The target was an Ig-like domain repeat protein from Thermomonosporaceae.

Target sequence: MPSRIISTALAAAATTTGLFALAAAPASAAGGISPASTHIVATSSNVKFAGSLGGLFNFSVTCQTATVAFDTPASGYGPVNLNPGTPSNPSFVNCKDNFGGTATITPHGVWTLSATGGSSPTVTVTIPTGGATFTTSTLPGCTVTAAPSAPAPISGPYTNPPTASMALSASVPFSGVGCGSLSPTGSVTGTFTTSPAVTIS

Starting nanobody, numbered sequentially along the chain: QVQLVESGGGLVQPGGSLRLSCAASGFTLYDYELYWVRQAPGKGPEWLSHMSEGSGSAKYTDSVKGRFTISRDNAKNTLYLQMNSLKPDDTAVYYCVANRDDEDALAYWGQGTQVTVSS

Predicted structure:
């Protein structure tokens, strides 16, 4: 029988028939992200990218809205690829720097999301190599690249419903072209609320 | 009405000195993070010096450290940049910037003053 994504005994993921009930309800298995196989949009109003010029001057970018969209895995904790974005995923909207300039954050490549379970669940969003570029009107001719030479994880605790949020924070490598003395690392922070709400167990 | 107005720029020989002034109105410089920034023709902005709010602790980039001095006169509500041992590479428009370190703060920028160091 060709495997037509027809449910079978789910332990062997290859083939499934008739009673697609075998792929029906995800079991209340130990560990995973619920609801499974579900499109999630996580939204933040406080994403902040911060760095330093010459180690002397603080510089930050804050966005009015940021989103991360993904499908939860059928079982387990990922990793999963973020969905192809329209216009982008992650999405960063109405970003400004701490000097009043208009900032643009452009994601590149395929970002991923994974989690850990247990009594203190975590979420990790991983920037692929070169996976974001930043410009601001305050620094004409400066382009900053996040994760310039290797993927960079951004992790934090997940609080299950009713809060349904992940509080992400990381030190992330940066490089700059036309940026003067940009420090080679900066920080990324943000609190994202999942919708529909997810439970990590 | 918030304003920053730079003055004191001009033409100077290599090795010479200039003092730039930045007069503030509509706010108190003491309460702000203060900066000097320059932009040379065809180049991106270069952030040269920082003075912290309150204490007035000063920092400099390597290209000007030892040659330039940032200072503040609270009574005159004026920021200064003393520039010594000037080089042709110091030719630029110089701006003062005032910012508060909070999420809703907008930076104030002066209009700039031209400094030309000509051999």
């Amino acid at each position: 029988m060709p495997s037509r994504i027809i449910s079978t005994a789910l332990a062997a993921a290859a083939t499934t028939t008739g009673l697609f009930a075998l792929a029906a309800a995800p079991a209340s298995a130990a560990g995973g992200i619920s609801p499974a196989s579900t499109h999630i949009v996580a939204t933040s109003s406080n994403v902040k990218f911060a760095g330093s010029l010459g180690g002397l001057f603080n510089f930050s970018v804050t966005c009015q809205t940021a989103t991360v969209a993904f499908d939860t895995p059928a079982s387990g904790y990922g990793p999963v690829n973020l969905n192809p974005g329209t216009p982008s995923n992650p999405s960063f909207v109405n970003c400004k720097d701490n000097f009043g300039g208009t900032a643009t954050i452009t994601p590149h490549g395929v970002w991923t999301l994974s989690a850990t379970g247990g009594s203190s669940p975590t979420v990790t969003v991983t920037i692929p190599t070169g996976g974001a570029t930043f410009t601001t009107s305050t620094l004409p001719g400066c382009t900053v690249t996040a994760a310039p030479s290797a993927p960079a994880p951004i992790s934090g605790p997940y609080t299950n419903p009713p809060t349904a949020s992940m509080a992400l924070s990381a030190s992330v490598p940066f490089s700059g072209v036309g940026c003067g003395s940009l420090s080679p690392t900066g920080s990324v922070t943000g609190t994202f609320t999942t919708s529909p709400a997810v439970t990590i167990s | 009405q918030v304003q920053l107005v730079e003055s004191g720029g001009g033409l100077v020989q290599p090795g010479g000195s200039l003092r730039l002034s930045c007069a503030a109105s509509g706010f108190t410089l003491y309460d702000y993070e203060l900066y000097w920034v320059r932009q040379a023709p065809g180049k991106g902005p270069e952030w040269l010096s920082h003075m912290s709010e309150g204490s007035g602790s000063a920092k400099y980039t390597d290209s000007v450290k030892g040659r330039f001095t940032i200072s503040r006169d609270n009574a005159k509500n004026t920021l200064y940049l003393q520039m010594n041992s000037l080089k042709p590479d110091d030719t630029a428009v110089y701006y003062c910037v005032a910012n508060r370190d909070d999420e809703d703060a907008l930076a104030y920028w002066g209009q700039g003053t031209q400094v030309t160091v000509s051999s």

All structures and binding effects described here were predicted by a model, and none was measured in an experiment.

The first trial made the substitutions Y35R/N99R/L106N. In the binder's CDR1, Y35 lay against target F57 and F99. In CDR3, N99 touched the same F99 and hydrogen-bonded to the backbone of target N98, while L106 grazed target G100. The combination was expected to reduce affinity. No reliable binding pose emerged, perhaps because two long, charged side chains suited this aromatic patch poorly.

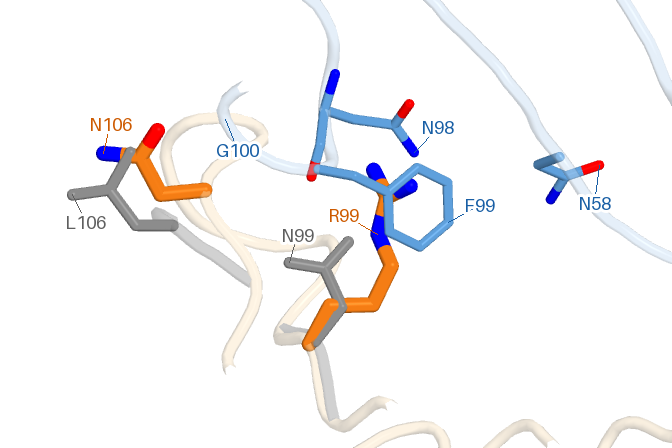
N99R and L106N are laid onto the earlier pose near target N58, N98, F99 and G100, with old side chains gray, new ones orange and target residues blue. Here and below, any dashes link polar atoms that lie close in one sampled model; the description keeps to bonds found in a majority of the models.

The starting design remained the template, the best design so far, for trial 2. Y35W/A107I enlarged two residues that rested on target F99, with Y35 also meeting target F57. Predicted affinity fell, and the binder could not be placed with confidence. The added bulk may have crowded the target's rings.

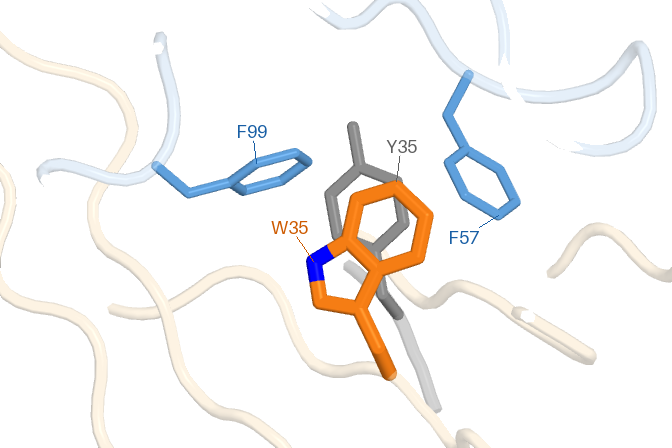
Y35W is shown beside target F57 and F99.

In trial 3, K59N/N99D replaced the CDR2 lysine lying against target L56 and the asparagine bonded to the target N98 backbone. This pair was also expected to reduce affinity, and its pose was uncertain. Plausibly, asparagine lacked the reach of lysine's hydrocarbon stem, or aspartate introduced an unwelcome charge beside target F99.

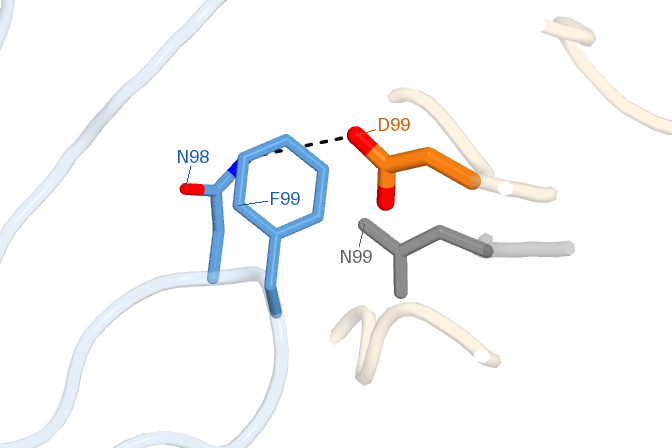
N99D is shown with target N98 and F99.

Trial 4 tested L106I, at the CDR3 residue that grazed target G100. It was expected to enhance affinity and became the template. Isoleucine made no lasting contact itself, but the pose shifted: framework W47 reached target T138, K59 hydrogen-bonded to the target G55 backbone, and framework P45 left target L139. The branching near isoleucine's backbone may have acted indirectly, through loop shape.

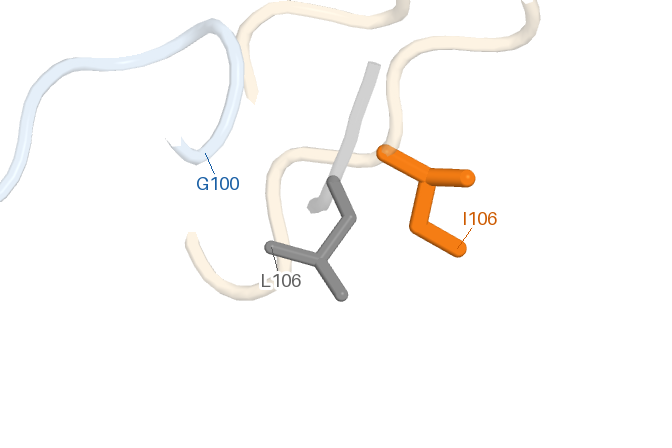
L106I is shown near target G100.

N99Q, in trial 5, added one methylene to the amide side chain that met target N98 and F99. A large loss of affinity was predicted, with no dependable pose. In this version of the loop, a longer side chain apparently could not be accommodated.

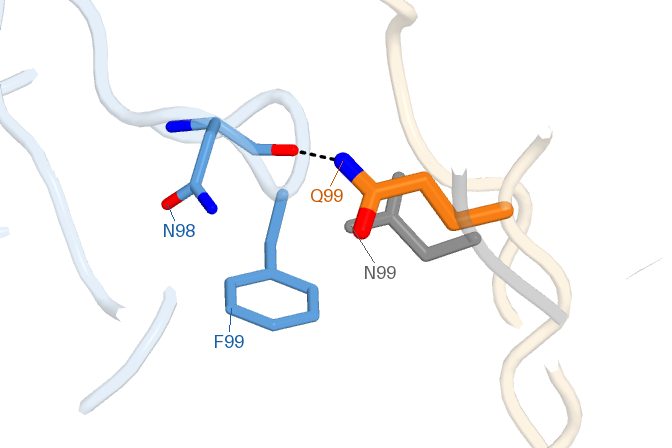
N99Q is shown against target N98 and F99.

Trial 6 introduced D104E/A105P into CDR3, where D104 had no stable partner and A105 rested on target N98. The model expected reduced affinity. E104 remained unengaged, and proline only brushed target D97 and N98. Binder P45 regained target L139 while K59 lost its bond to target G55, suggesting that the earlier shift had been partly undone.

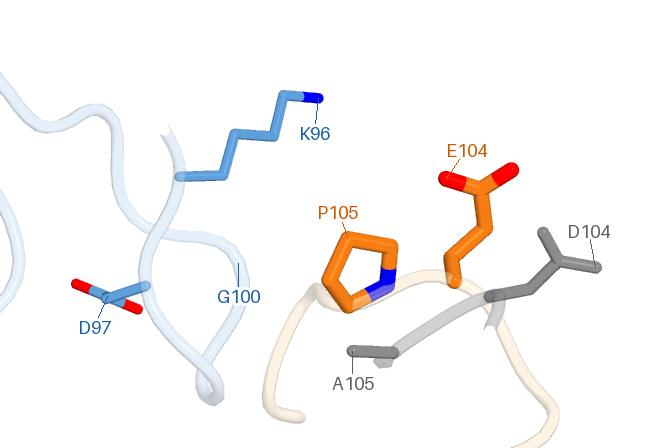
A105P and D104E are shown near target K96, D97 and G100, with the old binder laid onto the new pose.

In trial 7, D101L replaced a CDR3 aspartate in faint contact with target N58 and N98. Affinity was expected to drop. Leucine found no steady partner, and although binder P45 returned to target L139, the contacts with target T138 and G55 disappeared. These polar neighbors probably offered leucine little to cover.

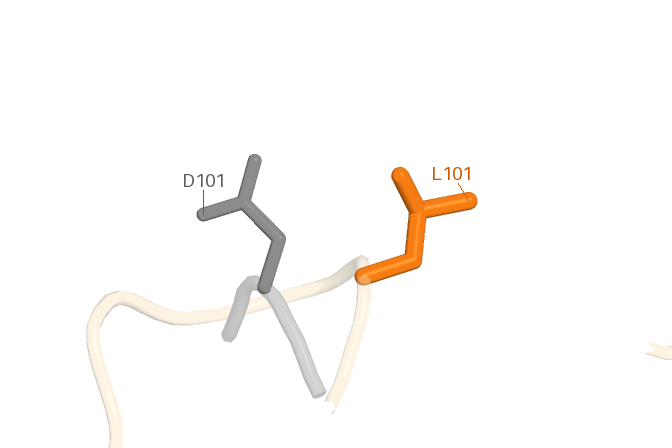
D101L is shown with the old binder laid onto the new pose and no target residue near enough to draw.

Trial 8 made Y35F/D101W, changing the tyrosine on target F57 and F99 and the aspartate near target N58 and N98. The pair was expected to enhance affinity and was carried forward. F35 kept both aromatic partners, whereas W101 only skimmed target N98. Binder H50 gained target F57 and A107 formed a backbone-to-backbone hydrogen bond with target F99, though K59 lost its bond to target G55. Removing a hydroxyl likely suited the nonpolar patch, but this trial did not separate the substitutions.

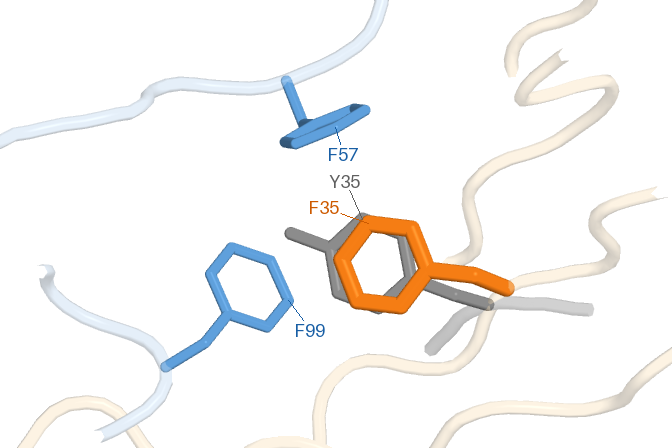
Y35F is shown beside target F57 and F99.

F35S/I106L, in trial 9, altered the ring against target F57 and F99 and the isoleucine that now lightly touched F99. Computed affinity fell sharply, and no trustworthy pose was found. Serine presumably left a gap in the aromatic cluster, although undoing L106I may have contributed.

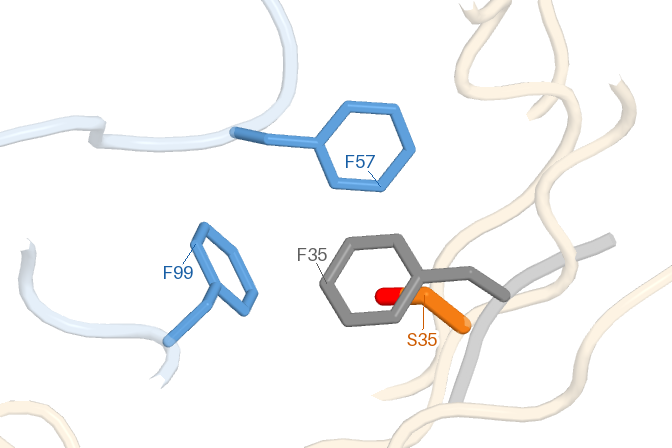
F35S is shown with target F57 and F99.

Trial 10 applied F35W/K59T/R100Y. Binder F35 contacted the two target phenylalanines, K59 lay on target L56, and R100 had no persistent partner. The set was expected to reduce affinity greatly and yielded no settled pose. As in trial 2, tryptophan may have been too large for position 35, but it was again not tested alone.

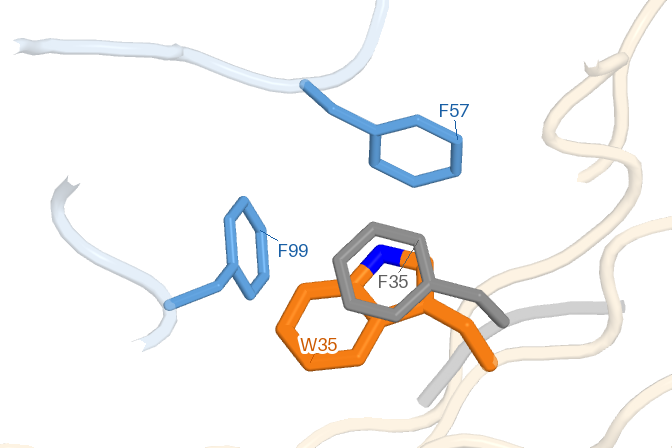
F35W is shown next to target F57 and F99.

Trial 11 tried N99Q on the F35 template, where the asparagine still met target F99 and the N98 backbone. A steep fall in affinity was predicted, and the pose was unresolved. The substitutions at 35 and 101 had seemingly not made room for glutamine.

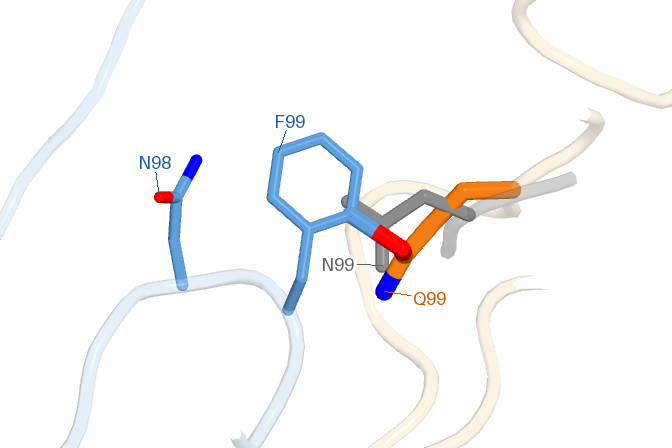
N99Q is shown near target N98 and F99.

In trial 12, S52A/W101D/A105P changed a CDR2 serine with no steady contact, the tryptophan skimming target N98, and an alanine that now only brushed target N98, F99 and G100. Enhanced affinity was expected, and the variant became the template. A52 stayed unengaged, but the restored D101 touched and hydrogen-bonded to target N98, and P105 settled against target N98 and F99. Proline had accompanied a loss in trial 6, so any benefit from its rigid ring probably depended on the surrounding sequence.

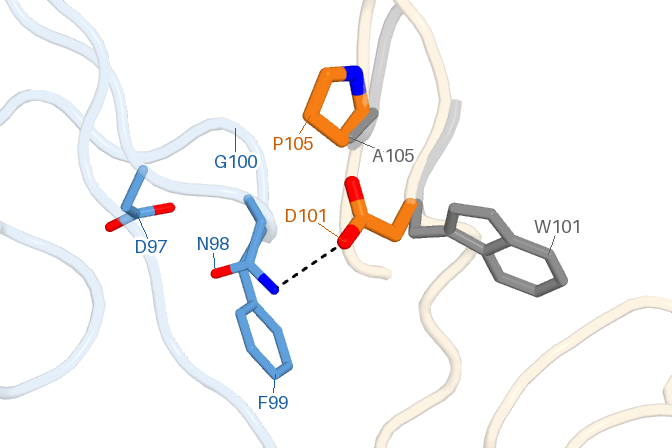
A105P and W101D are shown with target D97, N98, F99 and G100.

Trial 13 combined F35Y/N99Q, at the ring touching target F57 and F99 and the amide bonded to target N98. It was expected to reduce affinity substantially. Both new residues kept their predecessors' contacts, yet D101 lost target N98 and P105 lost target F99, hinting at a displaced CDR3.

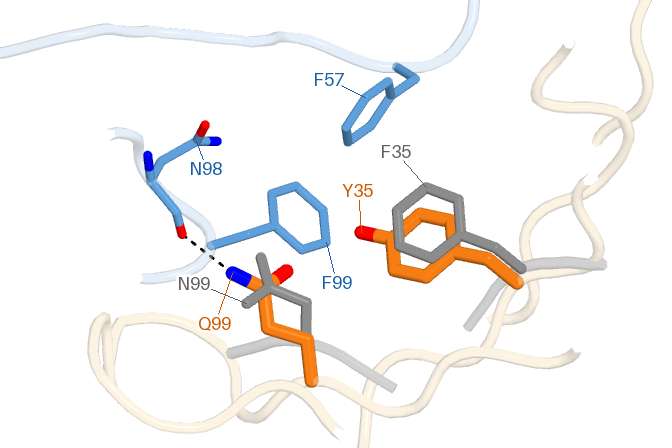
N99Q and F35Y are shown among target F57, N98 and F99.

Trial 14 isolated F35Y at the same pair of target phenylalanines. That alone brought a large predicted loss of affinity. Tyrosine still met both rings, but K59 parted from target L56 and D101 from target N98. Accommodating one hydroxyl apparently disturbed contacts elsewhere, which supported a role for F35 in the gain of trial 8.

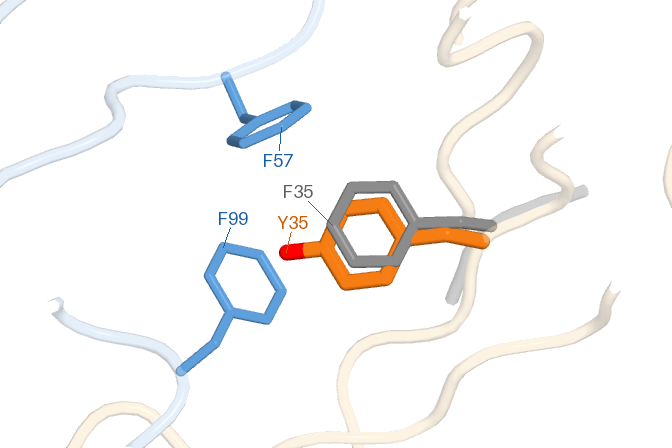
F35Y is shown against target F57 and F99.

Trial 15 made N99Q/D102G, changing the asparagine at target N98 and F99 and a CDR3 aspartate with no stable contact. The pair was expected to enhance affinity and was adopted. Q99 retained the N98 backbone bond and the F99 contact and also reached target F57, while G102 had no steady partner. Binder E33 gained target F57, P45 formed a backbone-to-backbone bond with target S181, W47 exchanged target F57 for L53, and D101 released target N98. Glycine may have let the loop adjust around the longer glutamine, although D102G was never tried alone.

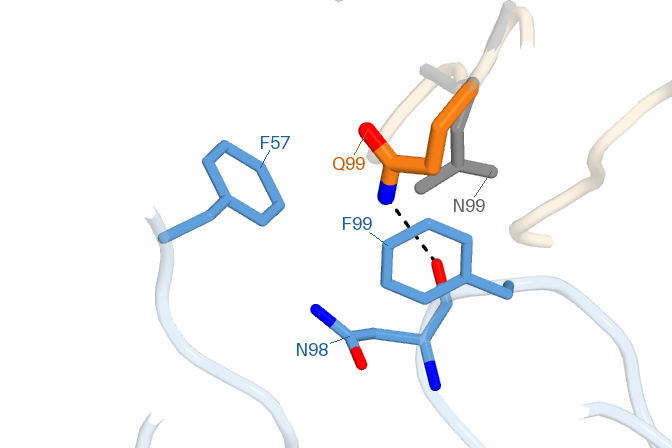
N99Q is shown with target F57, N98 and F99.

In trial 16, Q99H/D104Q/P105S replaced the glutamine spanning target F57, N98 and F99, the unengaged D104, and the proline on target N98. Affinity was expected to fall markedly. H99 and S105 both hydrogen-bonded to the target N98 backbone, and Q104 stayed free. However, positions 33 and 99 lost target F57, P45 lost its bond to target S181, and W47 moved from target L53 back to F57. The new hydrogen bond apparently could not offset those losses.

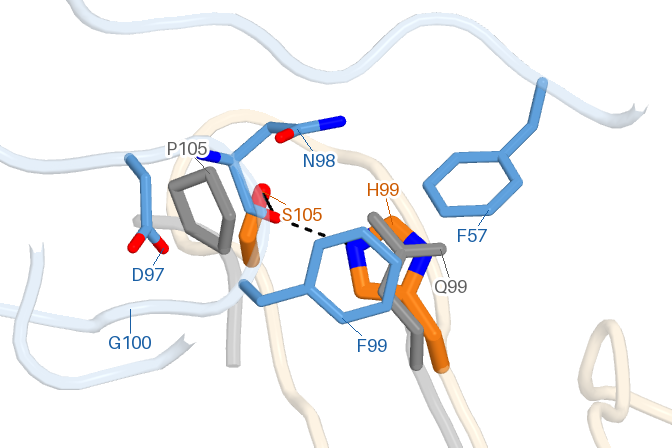
Q99H and P105S are shown near target F57, D97, N98, F99 and G100.

Trial 17 introduced F35K/P105W, at the ring on target F57 and F99 and the proline on target N98. These substitutions were expected to reduce affinity severely, and no reliable pose remained. A charge in the aromatic cluster, excess bulk in CDR3, or both could have been responsible.

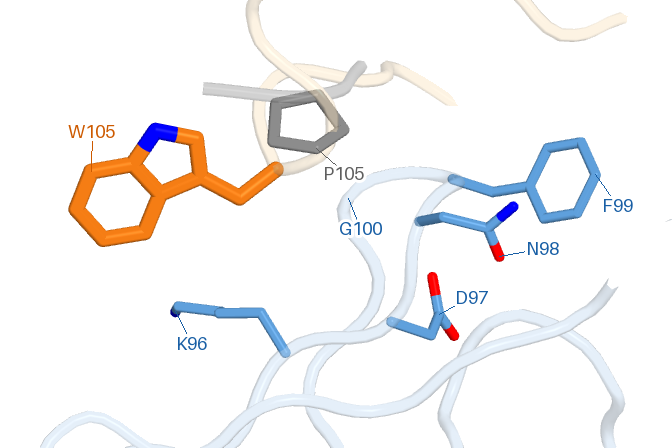
P105W is shown with target K96, D97, N98, F99 and G100.

The best design was that of trial 15, carrying Y35F/S52A/N99Q/D102G/A105P/L106I. Its interface was modelled with confidence, and its expected affinity was far above that of the start.

Final sequence: QVQLVESGGGLVQPGGSLRLSCAASGFTLYDYELFWVRQAPGKGPEWLSHMAEGSGSAKYTDSVKGRFTISRDNAKNTLYLQMNSLKPDDTAVYYCVAQRDGEDPIAYWGQGTQVTVSS

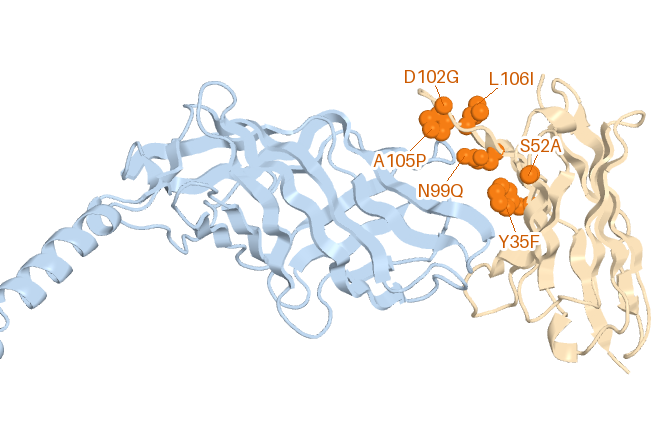
The final complex is shown with the target pale blue, the binder pale orange and the side chains that differ from the start as orange spheres.

The predictions favored a binder that enclosed target F57 and F99 in close-fitting, largely nonpolar surfaces. Phenylalanine served best at binder position 35, supported by E33 and H50 on target F57 and by W47, V97 and A107 on target F99. Position 99 called for a neutral amide bonded to the target N98 backbone, with glutamine favored only alongside G102. Isoleucine was preferred at 106, and proline at 105 suited the F35 designs. Around this core, binder K59 and T61 covered target L56, W47 covered target L53 and L139, and backbone hydrogen bonds secured target F99 and S181. The predictions argued against tyrosine at 35 and leucine at 101. On the weaker evidence of combined substitutions, they also disfavored charged, very small or oversized residues at 35, and arginine, aspartate or histidine at 99.